The target is the CheW protein from Aurantimonadaceae.

Target sequence: MLAQTFDTADLHEAAIEIIAFEIGGQQFCVRTTAVREIRGWSKSTPLPGSPHEVMGMMNLRGSIIPIVNMASKLGMAPSEPDARSAVIVAEVQSAVIGLLVDRVADILTVEAKVVQPTPEMRGSFTGGYVTGVLATAQGMICFLDLDRMFAGFTLDEEAA

Starting minibinder: QPPKDYIRFDKNGKIVDVSSGEFLADLLERILKKAKEGKKLSRSQLRLLALYFKKNPEYFYFQ

Computed backbone of the complex, before any changes:
Amino acid sequence: MLAQTFDTADLHEAAIEIIAFEIGGQQFCVRTTAVREIRGWSKSTPLPGSPHEVMGMMNLRGSIIPIVNMASKLGMAPSEPDARSAVIVAEVQSAVIGLLVDRVADILTVEAKVVQPTPEMRGSFTGGYVTGVLATAQGMICFLDLDRMFAGFTLDEEAA
Amino acid sequence: QPPKDYIRFDKNGKIVDVSSGEFLADLLERILKKAKEGKKLSRSQLRLLALYFKKNPEYFYFQ
Repeated sequence: MLAQTFDTADLHEAAIEIIAFEIGGQQFCVRTTAVREIRGWSKSTPLPGSPHEVMGMMNLRGSIIPIVNMASKLGMAPSEPDARSAVIVAEVQSAVIGLLVDRVADILTVEAKVVQPTPEMRGSFTGGYVTGVLATAQGMICFLDLDRMFAGFTLDEEAA
Repeated sequence: QPPKDYIRFDKNGKIVDVSSGEFLADLLERILKKAKEGKKLSRSQLRLLALYFKKNPEYFYFQ
């Protein structure tokens, strides 16, 4: 009944398409409009001197893009990639970045109204990267803000 | 190196191509399990299945 409140900034977008994926047993999602493609993971060439979360590089139709271990980026225990691991090739601030995730969990269409704001507590699942949550019967799916997540990501970073 | 496994999207976020492979098989299994349990499939899930069956009719025939 109260689910008919459509007062978000996305009122003209009644449904949004998302990719749900798993990292460290937790579900996250991004909109498919941010995604160029999803690929199966294959071993990549490590880059000496890159940030530790960068697994290596991949060649995407002539462009060389970094592959970022999302578990590492989120401060979780790293997991070893396997045959079910996937690289989500996303456009972030005009850059193309490969996001290594444990599994692609689902591809969903959800109503924008069901996306709830991130809880205000800073001591929980925040890091500043989650902008909304979806509550499902199977648990919570956390909406990632890739622009915020990679805002400080530069190739010129110096060691601390 | 051409990937065996992919899902491609257009700039509007619509699935426009899929391949066959290991990560797709896992995703397809999850989607089909939802259907077997009587759960409603999303428009994106139906589109993914349609594109996959078009490319792989001999391995999965949903009659």

All structures and outcomes here are computed predictions, not experimental measurements.

Q: Does p.Phe23Met/p.Ala25Lys in the binder leave predicted binding unchanged?

A: No, predicted binding goes up, and this mutant becomes the running best. In the binder's first helix, Met23 still lies against target Ile38, Arg39 and Gly40 but trades Val104 for Ala86. Binder Lys25 makes no lasting contact. Flexible methionine may fit better, though neither mutation is tested alone.

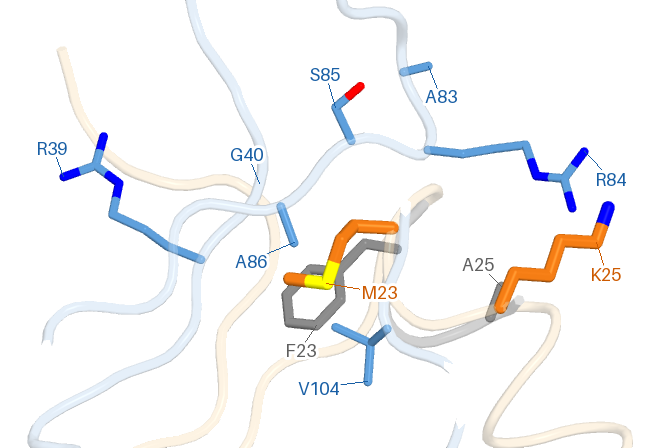
The p.Phe23Met/p.Ala25Lys sites, old side chains gray and new ones orange, with target residues including Arg39, Ala86 and Val104 in blue. Dashes in these pictures mark polar contacts in a single prediction; some don't hold up in repeat predictions, and the text doesn't count them.

Q: If I introduce p.Arg8Glu/p.Ser44Lys into the running best, does predicted binding go down?

A: Yes, predicted binding drops sharply, and no reliable complex emerges. Binder Arg8 had formed a salt bridge with target Glu37, and binder Ser44 a hydrogen bond with target Glu17. The new glutamate may repel Glu37, and lysine may be too long.

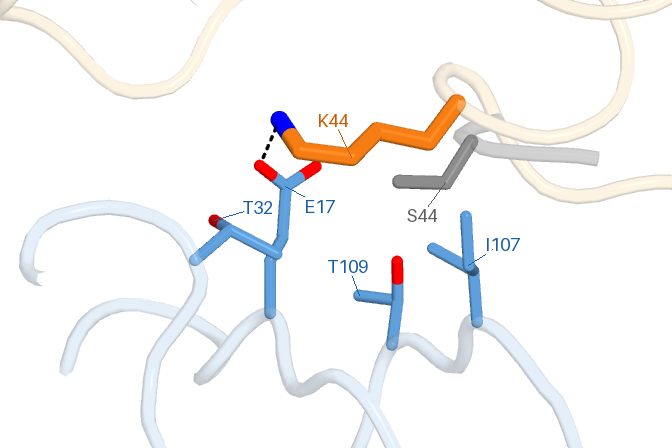
Mutation p.Ser44Lys with target Glu17, Ile107 and Thr109.

Q: Is p.Tyr6Phe/p.Gly13Leu expected to improve, impair or maintain binding?

A: It is expected to impair binding severely, leaving the binder's placement uncertain. Binder Tyr6 had rested on target Arg39, and the backbone of binder Gly13 had hydrogen-bonded to target Thr32. Leucine may distort that loop, though losing the tyrosine hydroxyl could also matter.

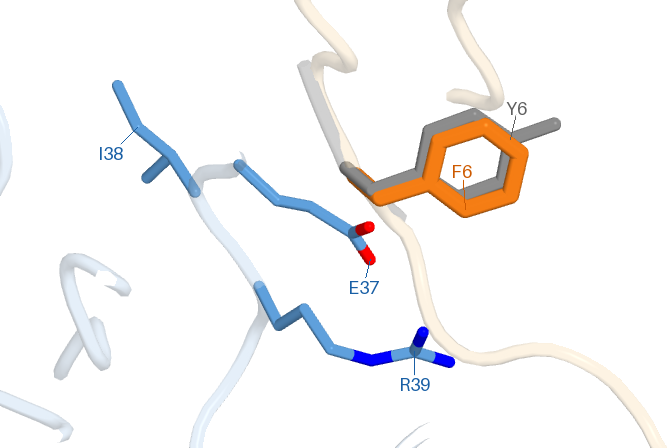
Mutation p.Tyr6Phe with target Glu37, Ile38 and Arg39.

Q: For p.Ser44Ala/p.Leu51Val, in which direction does predicted binding move, if any?

A: Upward: predicted binding improves, and both mutations are kept. In the binder's second helix, Ala44 gives up the hydrogen bond to target Glu17, nestles against Glu17, Ile107 and Leu108, and hydrogen-bonds through its backbone to Thr109. Binder Val51 has no steady target partner, so alanine's compact fit is the likelier cause.

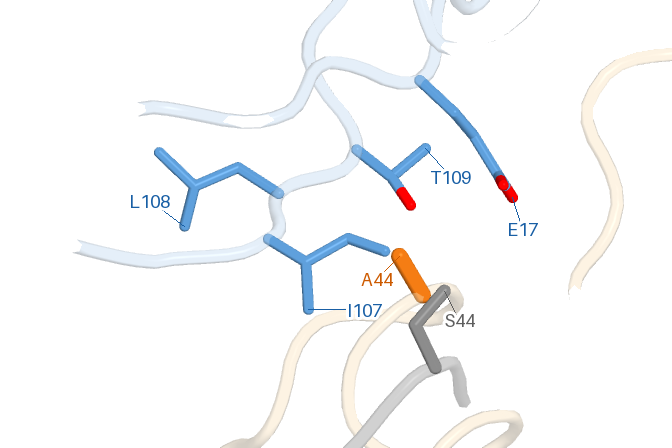
Mutation p.Ser44Ala with target Glu17, Ile107, Leu108 and Thr109.

Q: By your best estimate, does p.Arg8Lys/p.Leu27Lys/p.Ala44Gly strengthen, weaken or preserve binding?

A: It weakens binding greatly, by this prediction. Binder Lys8 loses the salt bridge to target Glu37, while binder Lys27 leaves target Asp106 for Ala105. Without a methyl group, binder Gly44 only grazes target Glu17, Ile107 and Thr109. Any of these losses could contribute.

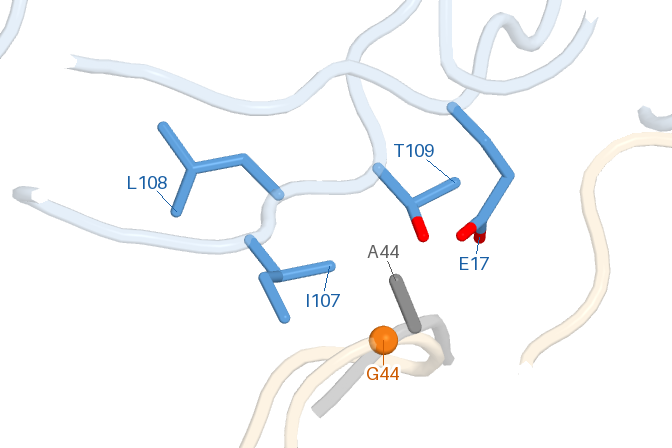
Mutation p.Ala44Gly with target Glu17, Ile107 and Thr109.

Q: Does p.Asp5Tyr/p.Asn12Arg/p.Asp26Phe leave modelled binding unchanged?

A: No, modelled binding falls steeply. Binder Tyr5 keeps its backbone bond to target Gly40, and binder position 12 still only brushes target Thr33. Binder Phe26 loses the salt bridge to target Arg84, and nearby binder residues 22 and 23 lose packing, suggesting a less well seated first helix.

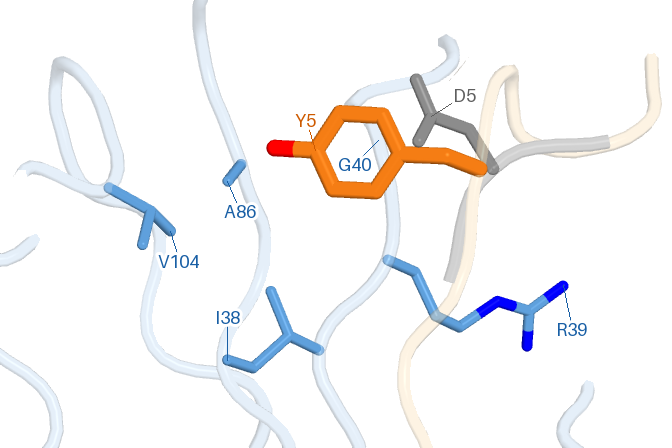
Mutation p.Asp5Tyr with target Arg39, Gly40 and Ala86.

Q: If I introduce p.Arg8Pro/p.Leu27Glu/p.Arg47Ala, does predicted binding go down?

A: Yes, predicted binding drops heavily, with no dependable arrangement of the pair. Proline removes binder Arg8's charge pairing with target Glu37 and suits a strand poorly. Glutamate replaces a leucine that touched target Asp106, inviting repulsion. Binder Arg47 had no regular contact to lose.

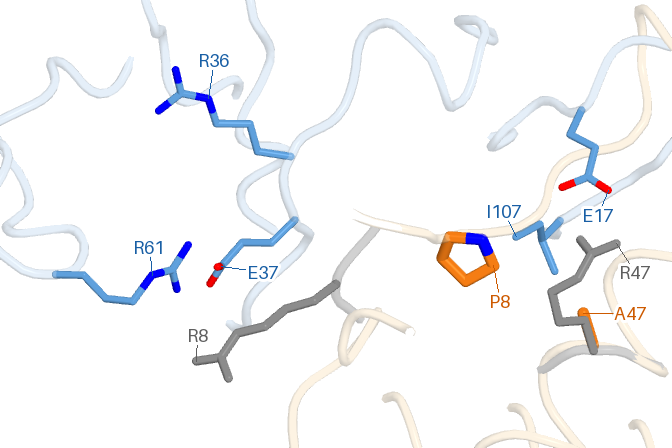
Mutations p.Arg8Pro/p.Arg47Ala laid onto the earlier pose, with target Glu17, Glu37 and Arg61.

Q: Is p.Phe9Tyr/p.Ala44Asn expected to improve, impair or maintain binding?

A: It is expected to impair binding greatly. Binder Tyr9 keeps its backbone bond to target Arg36 but exchanges Glu37 and Ile107 for Ile19. Binder Asn44 hydrogen-bonds to target Glu17 yet loses Leu108 and the backbone bond to Thr109, perhaps because it outgrows alanine's space.

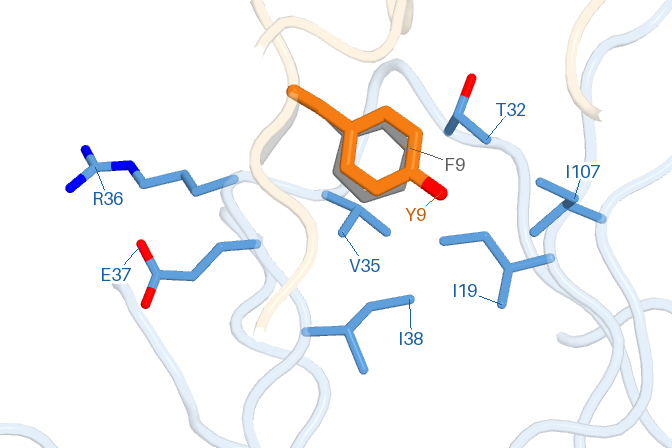
Mutation p.Phe9Tyr with target Ile19, Val35 and Arg36.

Q: For p.Ile7Ser/p.Lys14Phe, which way does computed binding move, if at all?

A: Downward: computed binding deteriorates badly, and the binder finds no convincing position. Binder Ile7 had packed against target Ile38 while pairing with its backbone, and binder Lys14 had a salt bridge to target Glu17. Losing hydrophobic bulk, positive charge or both may be responsible.

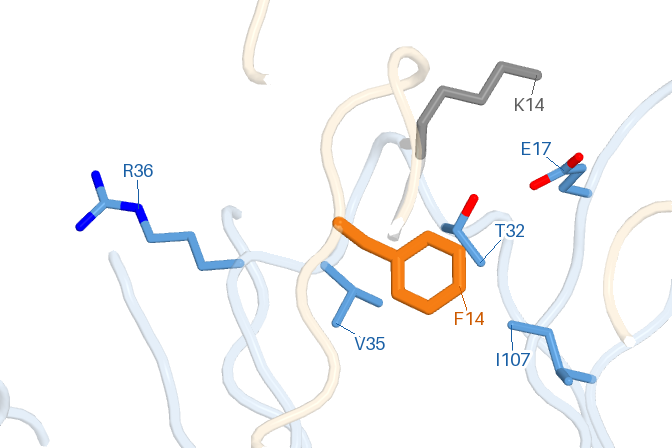
Mutation p.Lys14Phe laid onto the earlier pose, with target Glu17 and Thr32.

Q: Would you estimate that p.Phe9Tyr/p.Glu22Tyr/p.Ala44Asn strengthens, weakens or preserves binding?

A: It weakens predicted binding greatly. Binder Tyr9 and Asn44 repeat their earlier contacts. Binder Tyr22 reaches target Arg84 as well as Ala83, and binder Arg43 gains a salt bridge to target Glu17, but these additions apparently cannot compensate.

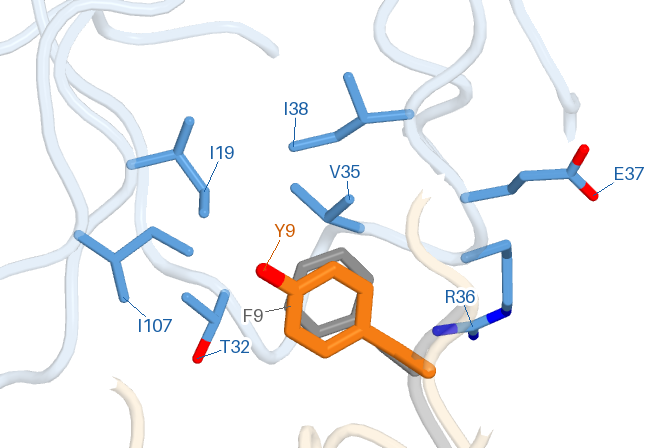
Mutation p.Phe9Tyr with target Ile19, Thr32 and Ile38.

Q: Does p.Lys4Glu/p.Glu22Lys/p.Tyr59Asp leave predicted binding unchanged?

A: No, predicted binding goes up, and all three mutations join the running best. Binder Lys22 touches target Ala83 just as glutamate did, while binder positions 4 and 59 have no persistent partners before or after. The contacts do not explain the gain.

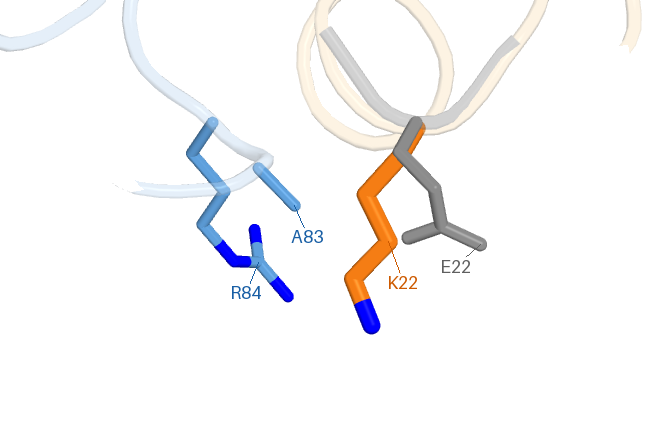
Mutation p.Glu22Lys with target Ala83 and Arg84.

Q: If I introduce p.Tyr6Leu/p.Leu27Lys/p.Ala44His, does modelled binding go down?

A: Yes, modelled binding drops sharply. Binder Leu6 moves from target Arg39 to Glu37, and binder Lys27 from target Asp106 to the backbone of Val104 and Ala105. Binder His44 keeps alanine's neighbours. However, binder Asp5 loses its backbone bond to target Gly40 and binder Met23 loses packing, suggesting that the interface loosens there.

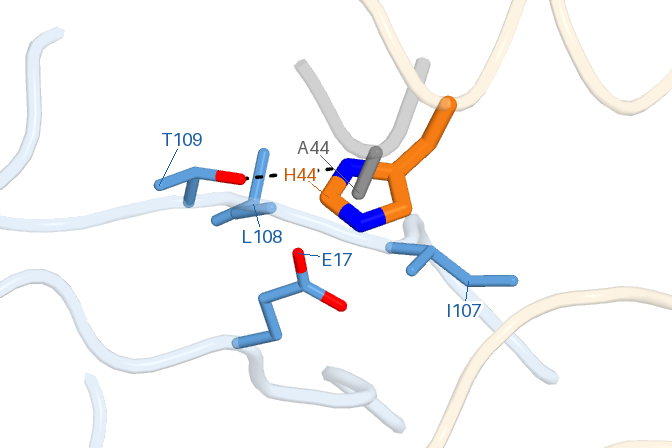
Mutation p.Ala44His with target Glu17, Leu108 and Thr109.

Q: Is p.Asp26Asn/p.Lys39Leu expected to improve, impair or maintain binding?

A: It is expected to roughly maintain binding, and is not carried forward. Neutral binder Asn26 only skims target Arg84, so the former salt bridge seems dispensable, although binder Met23 now touches that arginine and may compensate. Binder loop position 39 still makes no lasting contact.

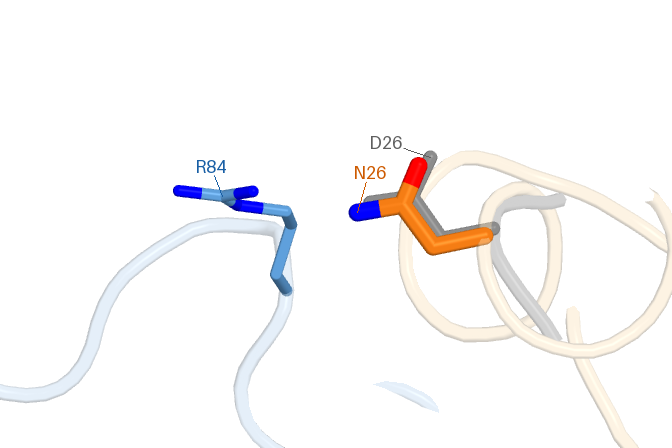
Mutation p.Asp26Asn with target Arg84.

Q: For p.Phe9Trp/p.Leu41Ser, what is the direction of any predicted change in binding?

A: Downward: predicted binding deteriorates greatly. Binder Trp9 keeps most of phenylalanine's contacts, and binder position 41 has no steady ones. Yet binder Gly13 and Ser42 lose their hydrogen bonds to target Thr32 and Ile107, respectively. The larger ring may push the chains apart, or serine may loosen its loop.

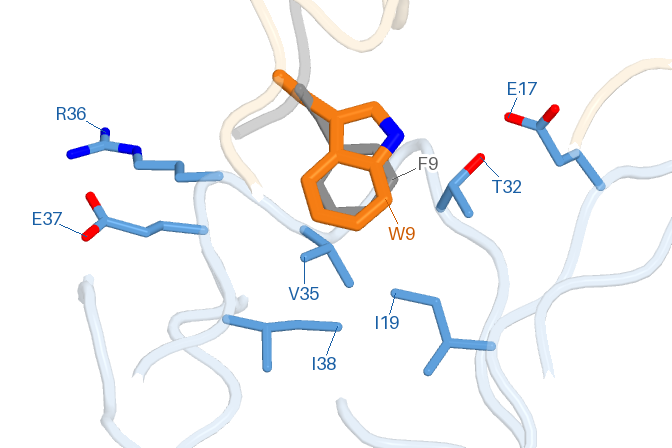
Mutation p.Phe9Trp with target Ile19, Thr32 and Val35.

Q: By your best estimate, does p.Leu27Phe/p.Leu46His/p.Leu48Ile strengthen, weaken or preserve binding?

A: It weakens binding, by this prediction. Binder Phe27 adds target Ala105 and Ile107 to its contact with Asp106, binder Ile48 settles against Ile107, and binder His46 has no stable partner. Meanwhile binder residues 42 to 44 lose packing against target Thr109 and Glu17, which may outweigh the gains.

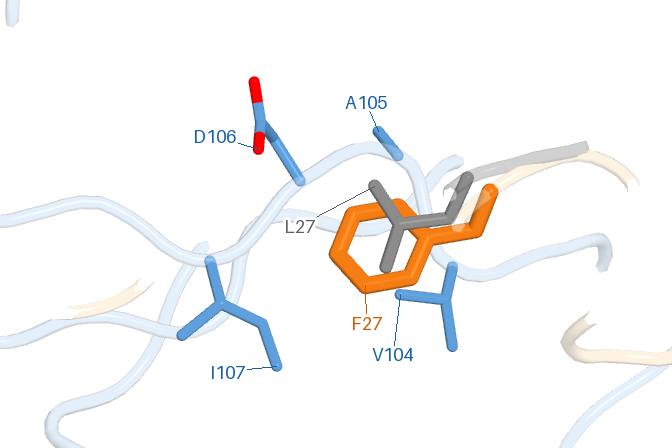
Mutation p.Leu27Phe with target Ala105, Asp106 and Ile107.

Q: Does p.Ile7Val/p.Phe9Pro/p.Ser42Arg leave computed binding unchanged?

A: No, computed binding plunges, and no trustworthy complex forms. Binder Ile7 and Phe9 had paired with the backbone of target Ile38 and Arg36. Proline lacks both an aromatic ring and a backbone hydrogen to donate, so it probably disrupts this pairing. Arginine may also break binder Ser42's bond to target Ile107.

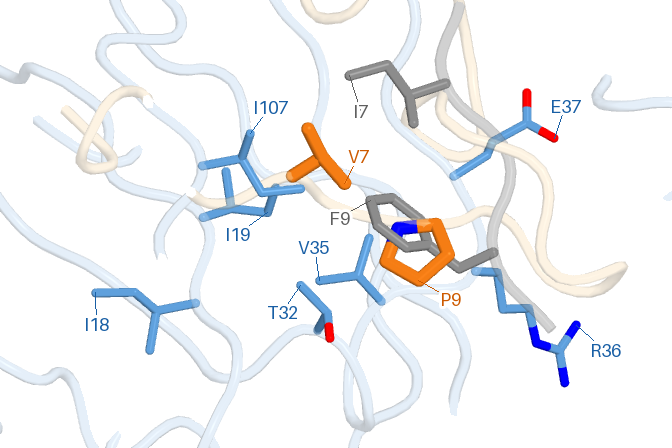
Mutations p.Ile7Val/p.Phe9Pro laid onto the earlier pose, with target Ile19, Val35 and Arg36.

Q: If I introduce p.Phe9Tyr/p.Arg43Lys, does predicted binding go down?

A: No, predicted binding holds about steady, and the running best stays. Binder Tyr9 loses target Ile19 and Glu37 but keeps its backbone bond to Arg36, and binder Lys43 still touches target Thr109. Tyrosine's tolerance here points to Asn44 as the likelier problem in the earlier mutants carrying both.

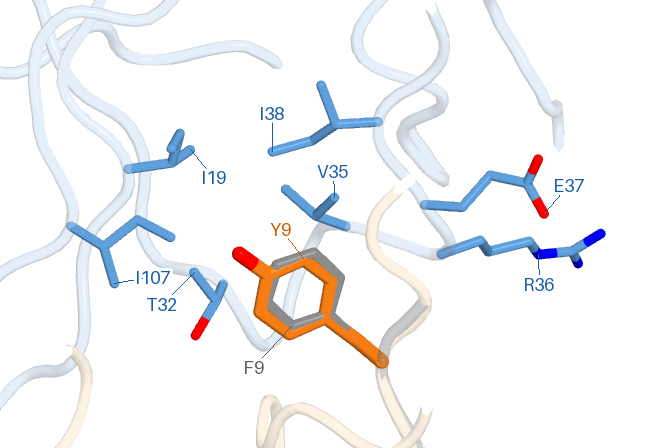
Mutation p.Phe9Tyr with target Thr32, Val35 and Arg36.

Q: Is p.Ile7Glu/p.Leu27Val/p.Arg43Leu expected to improve, impair or maintain binding?

A: It is expected to impair binding severely. The three positions keep their respective target partners, Ile38, Asp106 and Thr109, and binder Leu43 adds target Leu11. However, the binder shifts and its Asp5 loses the backbone bond to target Gly40. A charge beside hydrophobic Ile38 is one plausible cause.

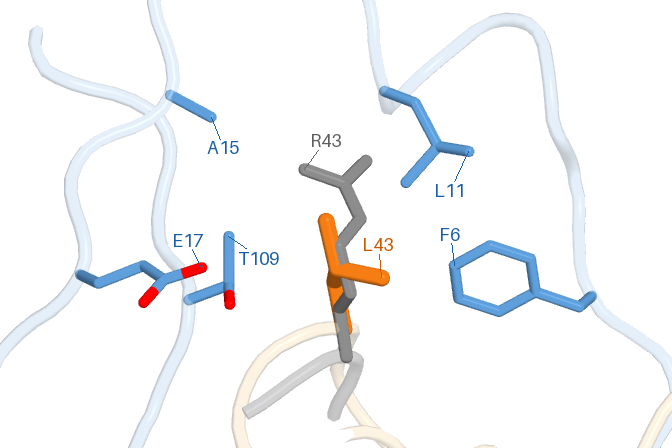
Mutation p.Arg43Leu with target Leu11, Glu17 and Thr109.

Q: For p.Ser20Gly/p.Lys36Arg/p.Phe62Leu, which way does predicted binding move, if at all?

A: Upward: predicted binding improves, and the mutations are kept. None of these positions consistently touches the target, so the effect is probably indirect. Binder Lys14 and Lys34 gain salt bridges to target Glu17 and Asp106, respectively, while some packing rearranges.

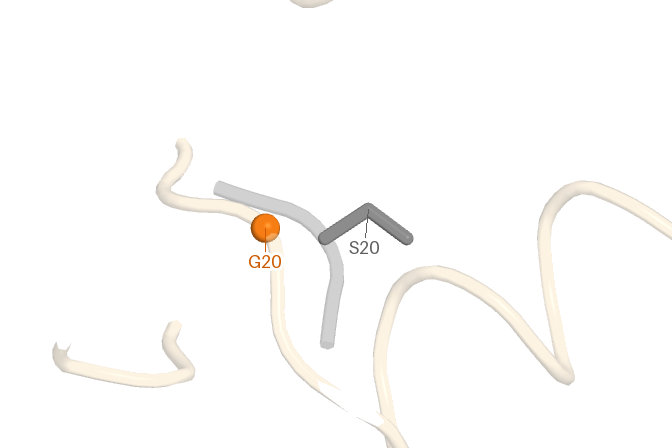
Mutation p.Ser20Gly, with no target residue close enough to draw.

This last mutant is the overall best, predicted to bind far better than the start: QPPEDYIRFDKNGKIVDVSGGKMLKDLLERILKKAREGKKLSRAQLRLLAVYFKKNPEDFYLQ

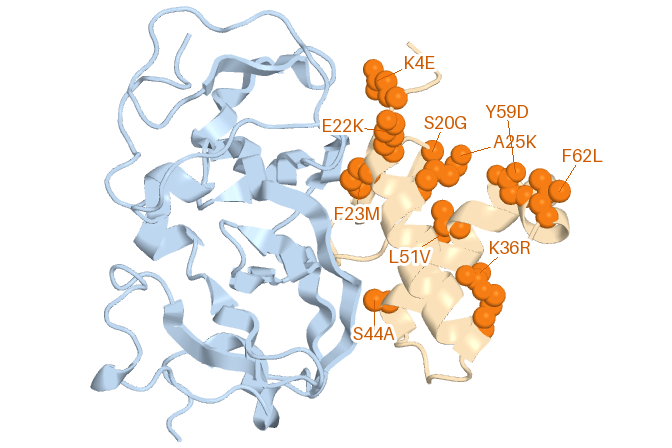
The final complex, target pale blue and binder pale orange, with side chains that differ from the start as orange spheres.

The predictions favor a binder strand whose residues 5, 7 and 9 pair with the backbone of target Gly40, Ile38 and Arg36. That strand does best with hydrophobic Ile7, Arg8 facing target Glu37, and phenylalanine or possibly tyrosine at 9. In the binder's first helix, they favor nonpolar Met23 and Leu27. Further along, binder Ser42 and Gln45 supply hydrogen bonds to target Ile107 and Asp106, and small Ala44 fits against target Ile107 and Leu108. Binder lysines 14 and 34 complement target Glu17 and Asp106.

Because mutations come in groups, the warnings are inferences. The predictions disfavor proline in the binder's strand, polar or acidic residues at 7, replacing Arg8 or Gly13, tryptophan at 9, charge at 27, and either glycine or a bulky side chain at 44.